Mutating a nanobody against a DUF4242 domain-containing protein

The target is a DUF4242 domain-containing protein from Pseudomonadota: MAIYRITRFTSSDMDKAMAKAEEAREEVSAVGAELIDLAADADGNGVVVAKYPDAATMEAATATAQKVFGQLVAEGLMDGDSISIWTGEVGVSM

The starting nanobody, numbered sequentially along its chain: EVQLVESGGGLVQAGGSLGLSCSASGLSVQNYSMGWYRQAPGKQREFVARIIPFGPETYADTVKGRFTISRDNAKNTVYLQMNSLKPEDTAVYYCSSRSGNGPDYWGQGTLVTVSS

Structure prediction before any mutation:
């Protein structure tokens, strides 16, 4: 079953957060996700939407996610207290 | 409904150790910022330790090197290991969950008393 991992966060400098996340492109592209997007609004709210072909692939990608998000938090580009994760299996595709 | 239930509080001598647990239901501890706060008599509730999704733990300066926060995702439980305890660590310890866009949840607290 395909599965989403959606991570919400806030940042006080979203442009720098996006630039830093871009530096991780090669490493992130290797985790086997079907899609990984970082989207943000004008108020400093962000979301990372990742779709995986199955839960095992999602779990295998967790170490890479920990490294990338950990770097963003350590550099003050992502507010660690704001982070929440939602996961959900795809039930309907239109 | 979200519930956070602390346990493990008690009386301990200075220099001793104590482990606290926070059992969660209604949320998965791996998906939220989870933390410990404490409130001594007559004082404001203060931050002790926090563990966020994807990993880094943060500690108040007053507990750094003595306290360790951790979690067990399979048991849906957050822990606070307290070593080298001092009388000033005496407080009610509260488990919390936090999200920037969601409600905060709090446990009822567990009392830790450190005797000199």
């Amino acid at each position: 079953m395909a599965i989403y991992r959606i991570t919400r966060f806030t940042s006080s400098d979203m442009d720098k957060a996006m630039a830093k996340a871009e530096e991780a492109r090669e490493e992130v592209s290797a985790v086997g996700a079907e899609l990984i997007d970082l989207a943000a609004d004008a108020d400093g709210n962000g979301v990372v939407v990742a779709k995986y072909p199955d839960a095992a692939t999602m779990e295998a990608a967790t170490a890479t996610a920990q490294k990338v998000f950990g770097q963003l938090v350590a550099e003050g580009l992502m507010d660690g207290d704001s982070i929440s994760i939602w996961t959900g299996e795809v039930g309907v595709s239109m | 409904e979200v519930q956070l239930v602390e346990s493990g509080g008690g009386l301990v001598q200075a220099g001793g150790s104590l482990g606290l647990s926070c059992s969660a239901s209604g949320l998965s501890v791996q998906n939220y910022s989870m933390g410990w706060y404490r409130q001594a008599p007559g004082k404001q509730r203060e931050f002790v330790a926090r563990i966020i999704p994807f990993g880094p733990e943060t500690y108040a300066d007053t507990v750094k090197g003595r306290f360790t926060i951790s979690r067990d995702n399979a048991k849906n439980t957050v822990y606070l290991q307290m070593n080298s305890l001092k009388p000033e660590d005496t407080a009610v310890y509260y488990c919390s969950s936090r999200s920037g866009n969601g409600p905060d949840y709090w446990g009822q607290g567990t009392l830790v008393t450190v005797s000199s």

All structures and effects on binding here are computed, and none has been tested experimentally.

Q: Is the nanobody improved by Asn31Lys, Pro53Arg and Arg98Lys?

A: It appears not; predicted binding worsens sharply. In the parent sequence, Asn31 of CDR1 forms a backbone-to-backbone hydrogen bond with target Ile85, and Pro53 of CDR2 rests against target Ile83 and Ile85. The variant has no reliable placement. A long, charged arginine may suit those isoleucines poorly, though its effect is not isolated.

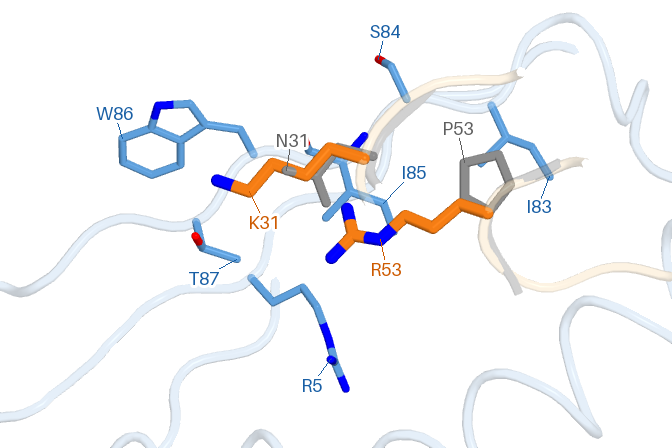
Pro53Arg and Asn31Lys on the parent pose near target Ile83 and Ile85, with old side chains gray, new ones orange and target residues blue. The close-ups each come from a single predicted structure, whose polar contacts are dashed; the text follows the consensus of the predictions, so the two can differ.

Q: How does binding shift, if at all, with Ser33Gly and Arg98Leu?

A: It is predicted to shift far downward. The binder's Ser33, in CDR1, hydrogen-bonds to target Asp81, which Arg98 of CDR3 only grazes. Glycine removes the hydroxyl and leucine the positive charge, plausibly depriving the aspartate of polar partners. No dependable complex emerges.

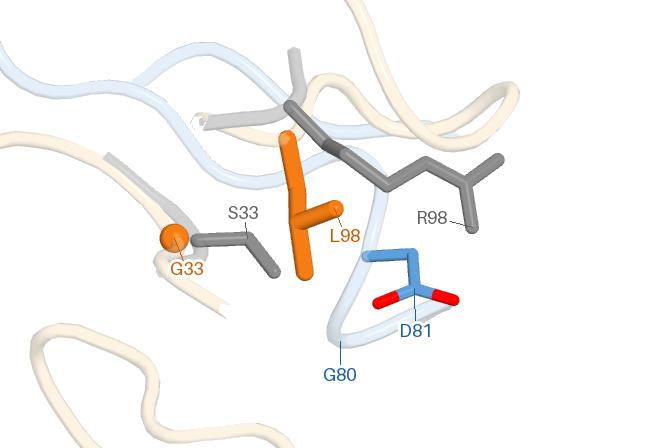
Ser33Gly and Arg98Leu on the parent pose, beside target Gly80 and Asp81.

Q: Would Asn31Phe with Arg50Asn make a stronger or weaker binder?

A: Much weaker, by prediction. Arg50 of CDR2 forms a salt bridge with target Asp81, which a short, neutral asparagine cannot reproduce. Phenylalanine also adds bulk beside target Ile85. Either could be responsible, and the variant's position is too uncertain to tell.

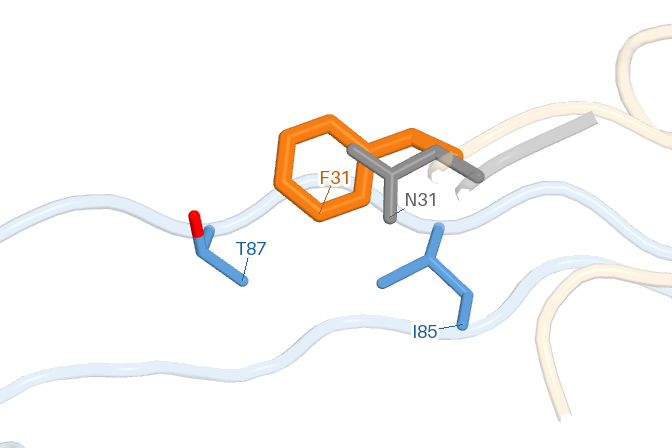
Asn31Phe near target Ile85 and Thr87.

Q: Are Gln30Glu, Tyr32Arg and Ser33Glu together positive, negative or null for affinity?

A: Strongly negative, the prediction says. In the parent's CDR1, Gln30 brushes target Ile85, Tyr32 lies against target Ser84, and Ser33 bonds to target Asp81. The new contacts are unresolved, but glutamate at position 33 would bring a negative charge close to that aspartate, so repulsion is a reasonable guess.

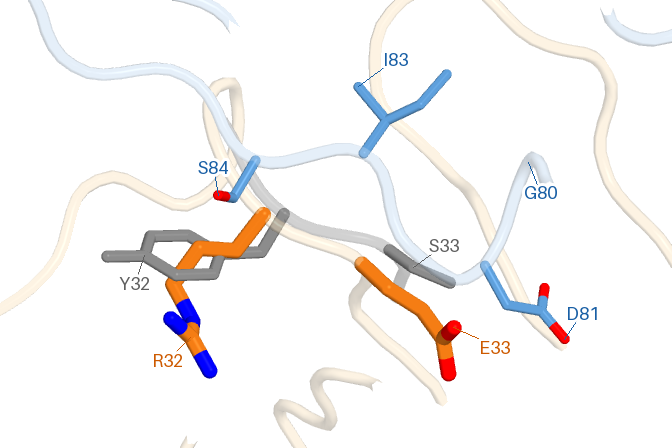
Ser33Glu and Tyr32Arg near target Asp81, Ile83 and Ser84.

Q: Does a variant with Ile52Leu, Phe54Met and Asn101Gly retain less affinity than the parent sequence?

A: Yes, it is expected to retain less. In CDR2, Ile52 meets target Val73 and Gly80, while Phe54 nestles among target Thr7, Ala65, Gln66, Phe69 and Ile85. Asn101 of CDR3 hardly reaches target Asn45. Both CDR2 replacements stay hydrophobic, yet the variant finds no clear binding position, suggesting that shape matters too.

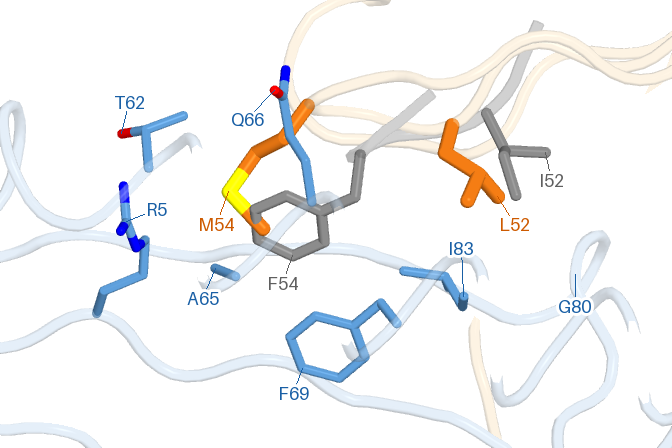
Phe54Met and Ile52Leu near target Gln66, Phe69 and Gly80.

Q: Do Ser33Ile and Phe54Asn improve the binder?

A: Apparently not; modeled binding falls steeply, and the complex becomes uncertain. Isoleucine cannot supply serine's side-chain hydrogen bond to target Asp81, and asparagine puts a small amide where a ring lay against target Phe69 and Ile85. Each mutation seems to offer the opposite of the chemistry its surroundings favor.

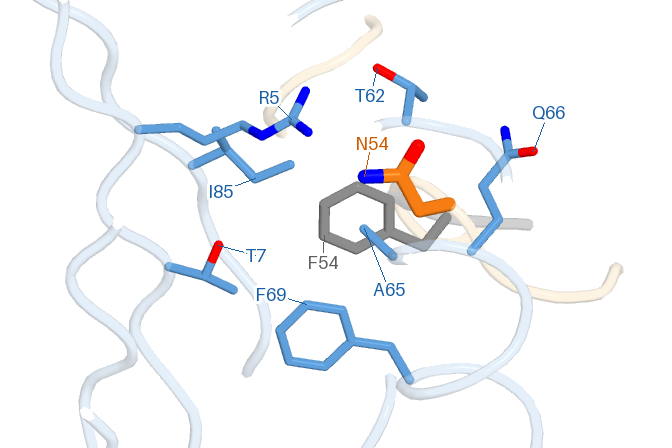
Phe54Asn on the parent pose, among target Ala65, Gln66, Phe69 and Ile85.

Q: Which way, if any, does binding move with Asn31Asp, Ile52Val and Arg98Phe?

A: Downward, as computed, with no trustworthy pose to inspect. Valine shortens the side chain touching target Val73 and Gly80. The other mutations add a negative charge and remove a positive one, which may be unwelcome at a site containing target Asp81.

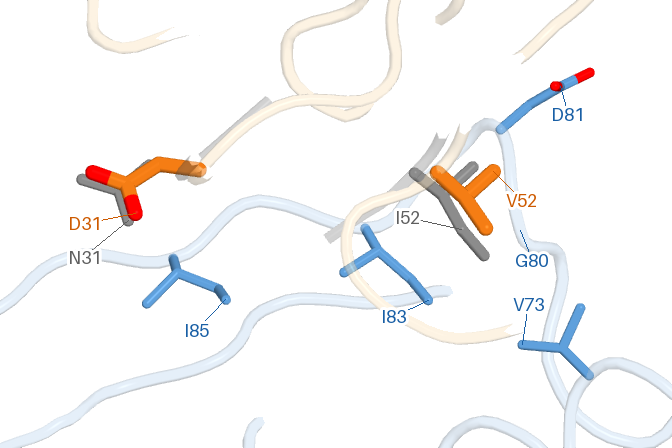
Asn31Asp and Ile52Val near target Val73, Gly80 and Ile85.

Q: If Arg98Tyr and Gly100Trp are made, is the result stronger or weaker?

A: Far weaker in the model. Both CDR3 positions sit at the fringe, Arg98 skimming target Asp81 and Gly100 skimming target Asp81 and Ser82. Such light contacts do not explain why the variant lacks a convincing placement. Large rings may crowd this polar stretch, or the loop may need glycine's flexibility.

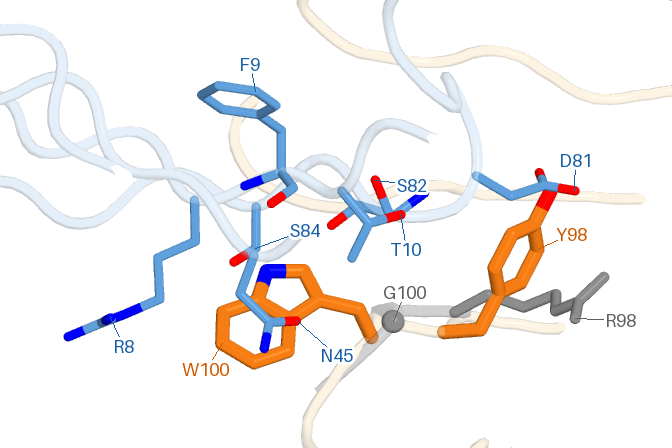
Gly100Trp and Arg98Tyr on the parent pose, near target Phe9, Asp81 and Ser82.

Q: How would you rate Asn31Lys, Ile52Thr and Phe54His for affinity: positive, negative or null?

A: Negative, by a wide predicted margin. Threonine and histidine make CDR2 more polar where it faces target Val73, Phe69 and Ile85, and lysine adds a charge near that same isoleucine. Poorer hydrophobic packing is plausible, although no settled pose confirms it.

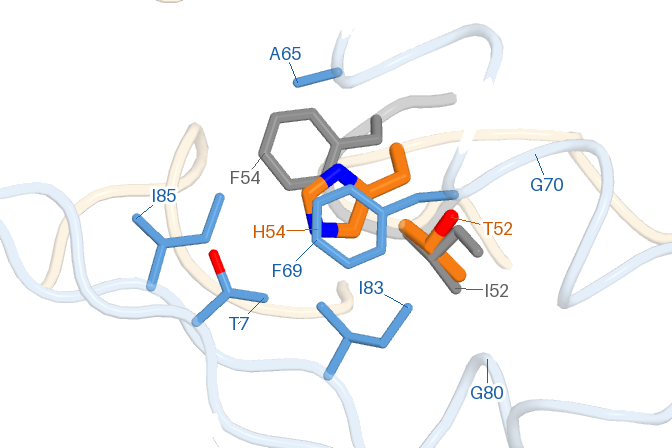
Phe54His and Ile52Thr on the parent pose, near target Phe69, Gly80 and Ile85.

Q: Is less affinity retained with Ser33Arg, Phe54His and Arg98Thr?

A: Yes, much less is predicted, and the binding geometry is unclear. Arginine at position 33 could in principle pair with target Asp81, but may not fit where serine does. Histidine again replaces the phenyl ring beside target Phe69, while threonine removes a charge near the aspartate.

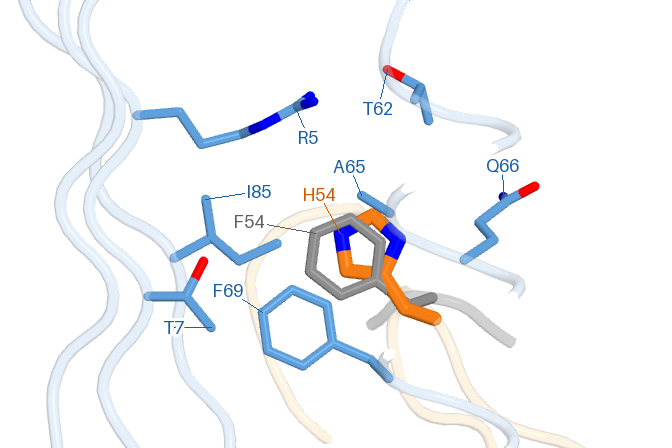
Phe54His on the parent pose, among target Thr7, Gln66, Phe69 and Ile85.

Q: Is the binder improved by Pro56Ile and Asn101Tyr?

A: It appears so; predicted binding strengthens. Pro56 of CDR2 has no lasting contact, whereas isoleucine reaches target Gly70, where the absence of a side chain leaves helix surface open. In CDR3, the faint touch on target Asn45 gives way to a tyrosine that lies against target Arg8, Phe9 and Asn45 and hydrogen-bonds to the backbones of target Phe9 and Gly46. Either mutation may help by widening the interface, and both join the parent sequence.

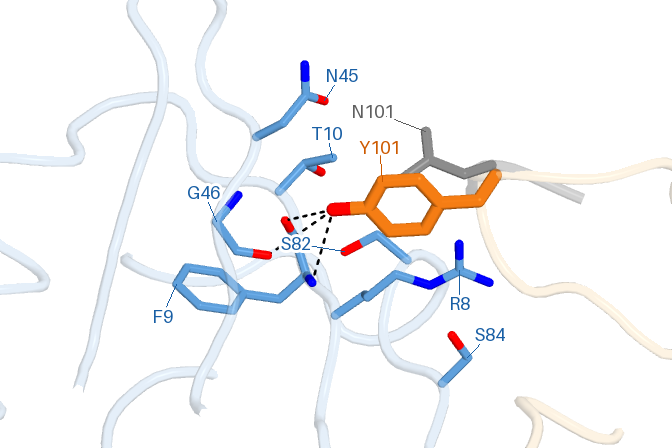
Asn101Tyr near target Arg8, Phe9, Asn45 and Gly46.

Q: How does binding shift, if at all, with Gly55Asp and Thr58Lys?

A: It shows no real shift in the prediction. Neither CDR2 position engages the target steadily in the parent. The aspartate only grazes target Gln66 and the lysine finds no regular partner, so little seems gained or lost. Neither is kept at this step.

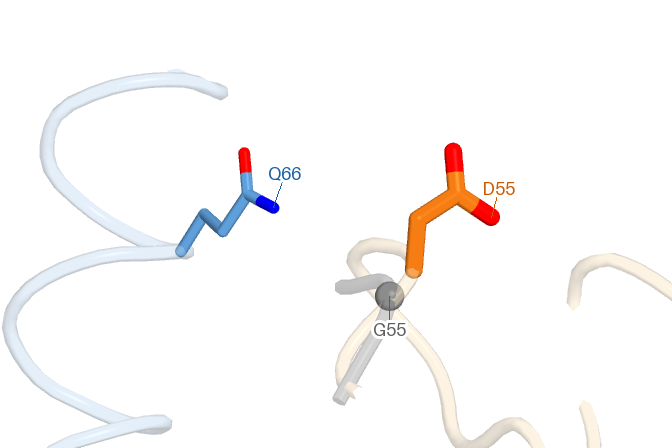
Gly55Asp beside target Gln66.

Q: Would you call a variant with Asn31Ser and Ser99Thr stronger or weaker?

A: Weaker, as modeled. The binder's Ser31 keeps the backbone hydrogen bond with target Ile85 but loses asparagine's packing there, while Thr99 in CDR3 stays marginal. Elsewhere, binder Ser33 trades its bond to target Asp81 for one to the backbone of target Gly80, and binder Arg98 loses the salt bridge it makes with that aspartate in the current parent. These losses may add up.

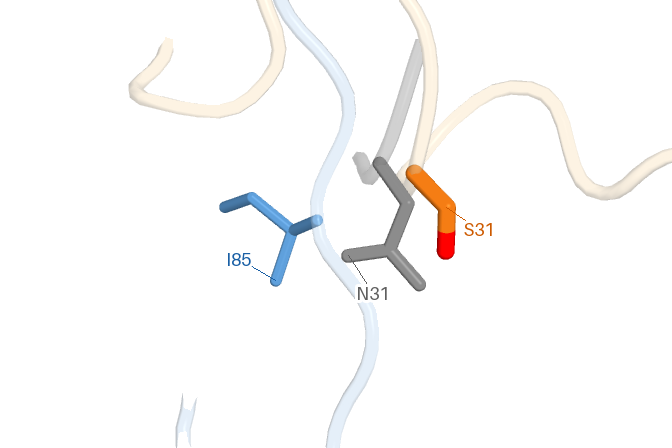
Asn31Ser beside target Ile85.

Q: Do Arg98Lys and Ser99Lys rate as positive, negative or null?

A: Null, most likely, for predicted affinity. The binder's Lys98 touches target Asp81 without arginine's salt bridge, and its Lys99 only skims target Asp81 and Ser82. Binder Tyr101 also loses its hold on target Phe9 and Gly46. The contacts do not explain why this costs so little. The parent sequence stays.

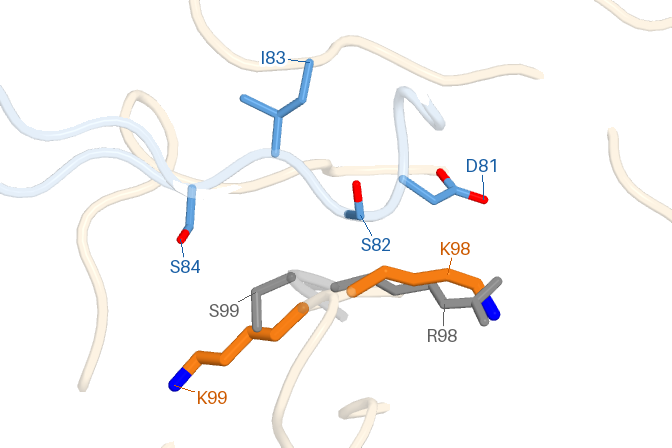
Ser99Lys and Arg98Lys near target Asp81, Ser82, Ile83 and Ser84.

Q: Does the Ser33Lys and Arg98Ser variant hold less affinity than the parent sequence?

A: Yes, far less by prediction. This step replaces both a hydrogen-bond partner and a salt-bridge partner of target Asp81, and the nanobody can no longer be placed with confidence. Lysine's charge evidently does not compensate, perhaps because position 33 has too little room.

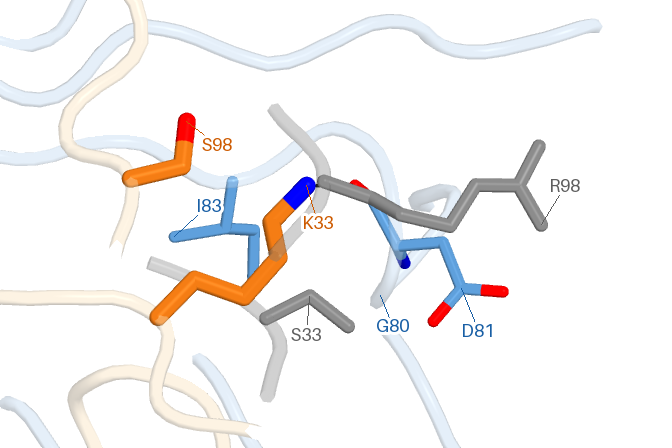
Ser33Lys and Arg98Ser near target Gly80, Asp81 and Ile83.

Q: Do Ile52Ala, Gly55Asp and Pro103Ile improve the binder?

A: It appears so, with a large predicted gain. Where isoleucine pressed on target Gly80, the binder's Ala52 only brushes target Gly80 and Ile83. Its Asp55 gains a backbone hydrogen bond to target Gln66, while position 103 in CDR3 still makes no steady contact. Binder Ser33 gives up its bond to target Asp81 and bonds to the backbones of target Gly80 and Ile83, though binder Tyr101 loses target Phe9. The smaller alanine may let CDR1 settle closer, but no mutation is isolated, and Gly55Asp brought no gain alongside Thr58Lys. All three are carried forward.

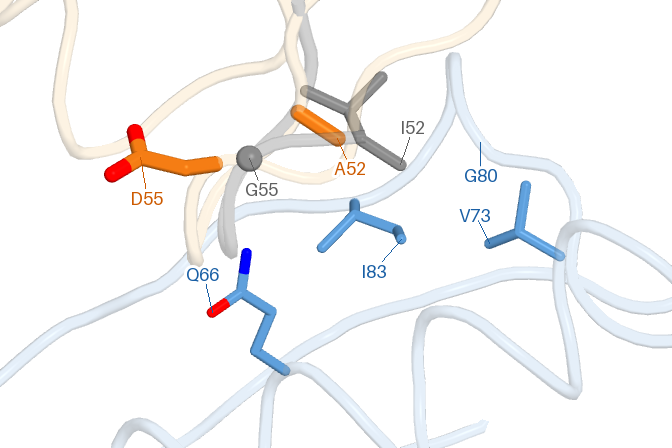
Ile52Ala and Gly55Asp near target Gln66, Val73, Gly80 and Ile83.

The best design overall carries Ile52Ala, Gly55Asp, Pro56Ile, Asn101Tyr and Pro103Ile: EVQLVESGGGLVQAGGSLGLSCSASGLSVQNYSMGWYRQAPGKQREFVARIAPFDIETYADTVKGRFTISRDNAKNTVYLQMNSLKPEDTAVYYCSSRSGYGIDYWGQGTLVTVSS

It is predicted to bind far better than the starting nanobody, with moderate confidence in the modeled interface.

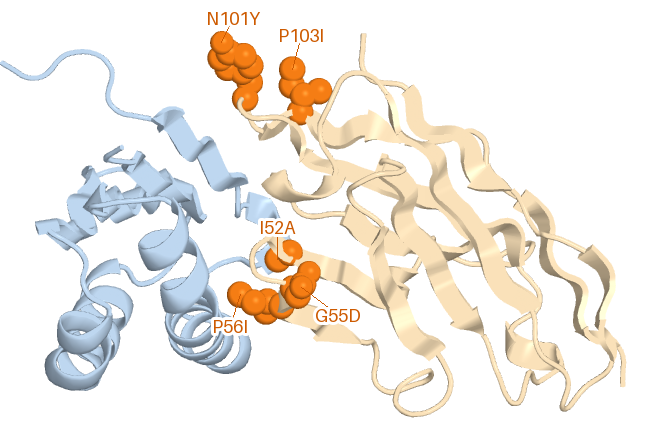
The final complex, with the target pale blue, the binder pale orange and side chains that differ from the start as orange spheres.

Against this target, the predictions favor an interface carried by CDR1 and CDR2. In CDR1, Asn31 and a small, polar Ser33 pair with the target backbone at Ile85 and Ile83, while aromatic Tyr32 covers target Ser84. In CDR2, positively charged Arg50 meets target Asp81, supported by Arg98 of CDR3. The binder's hydrophobic contacts come from Pro53 on target Ile83 and Ile85, Phe54 among target Ala65, Phe69 and Ile85, and Ile56 along target Phe69, Gly70 and Val73. Its small Ala52, Asp55 and Ile103 are favored as a group, while its Tyr101 is not among the main final contacts.

The predictions disfavor variants that replace the binder's Ser33, Arg50, Pro53 or Phe54, change its Asn31, or put large rings at its positions 98 and 100. Because these mutations always come with others, the evidence is firmest where losses recur with different partners, as at positions 33 and 54.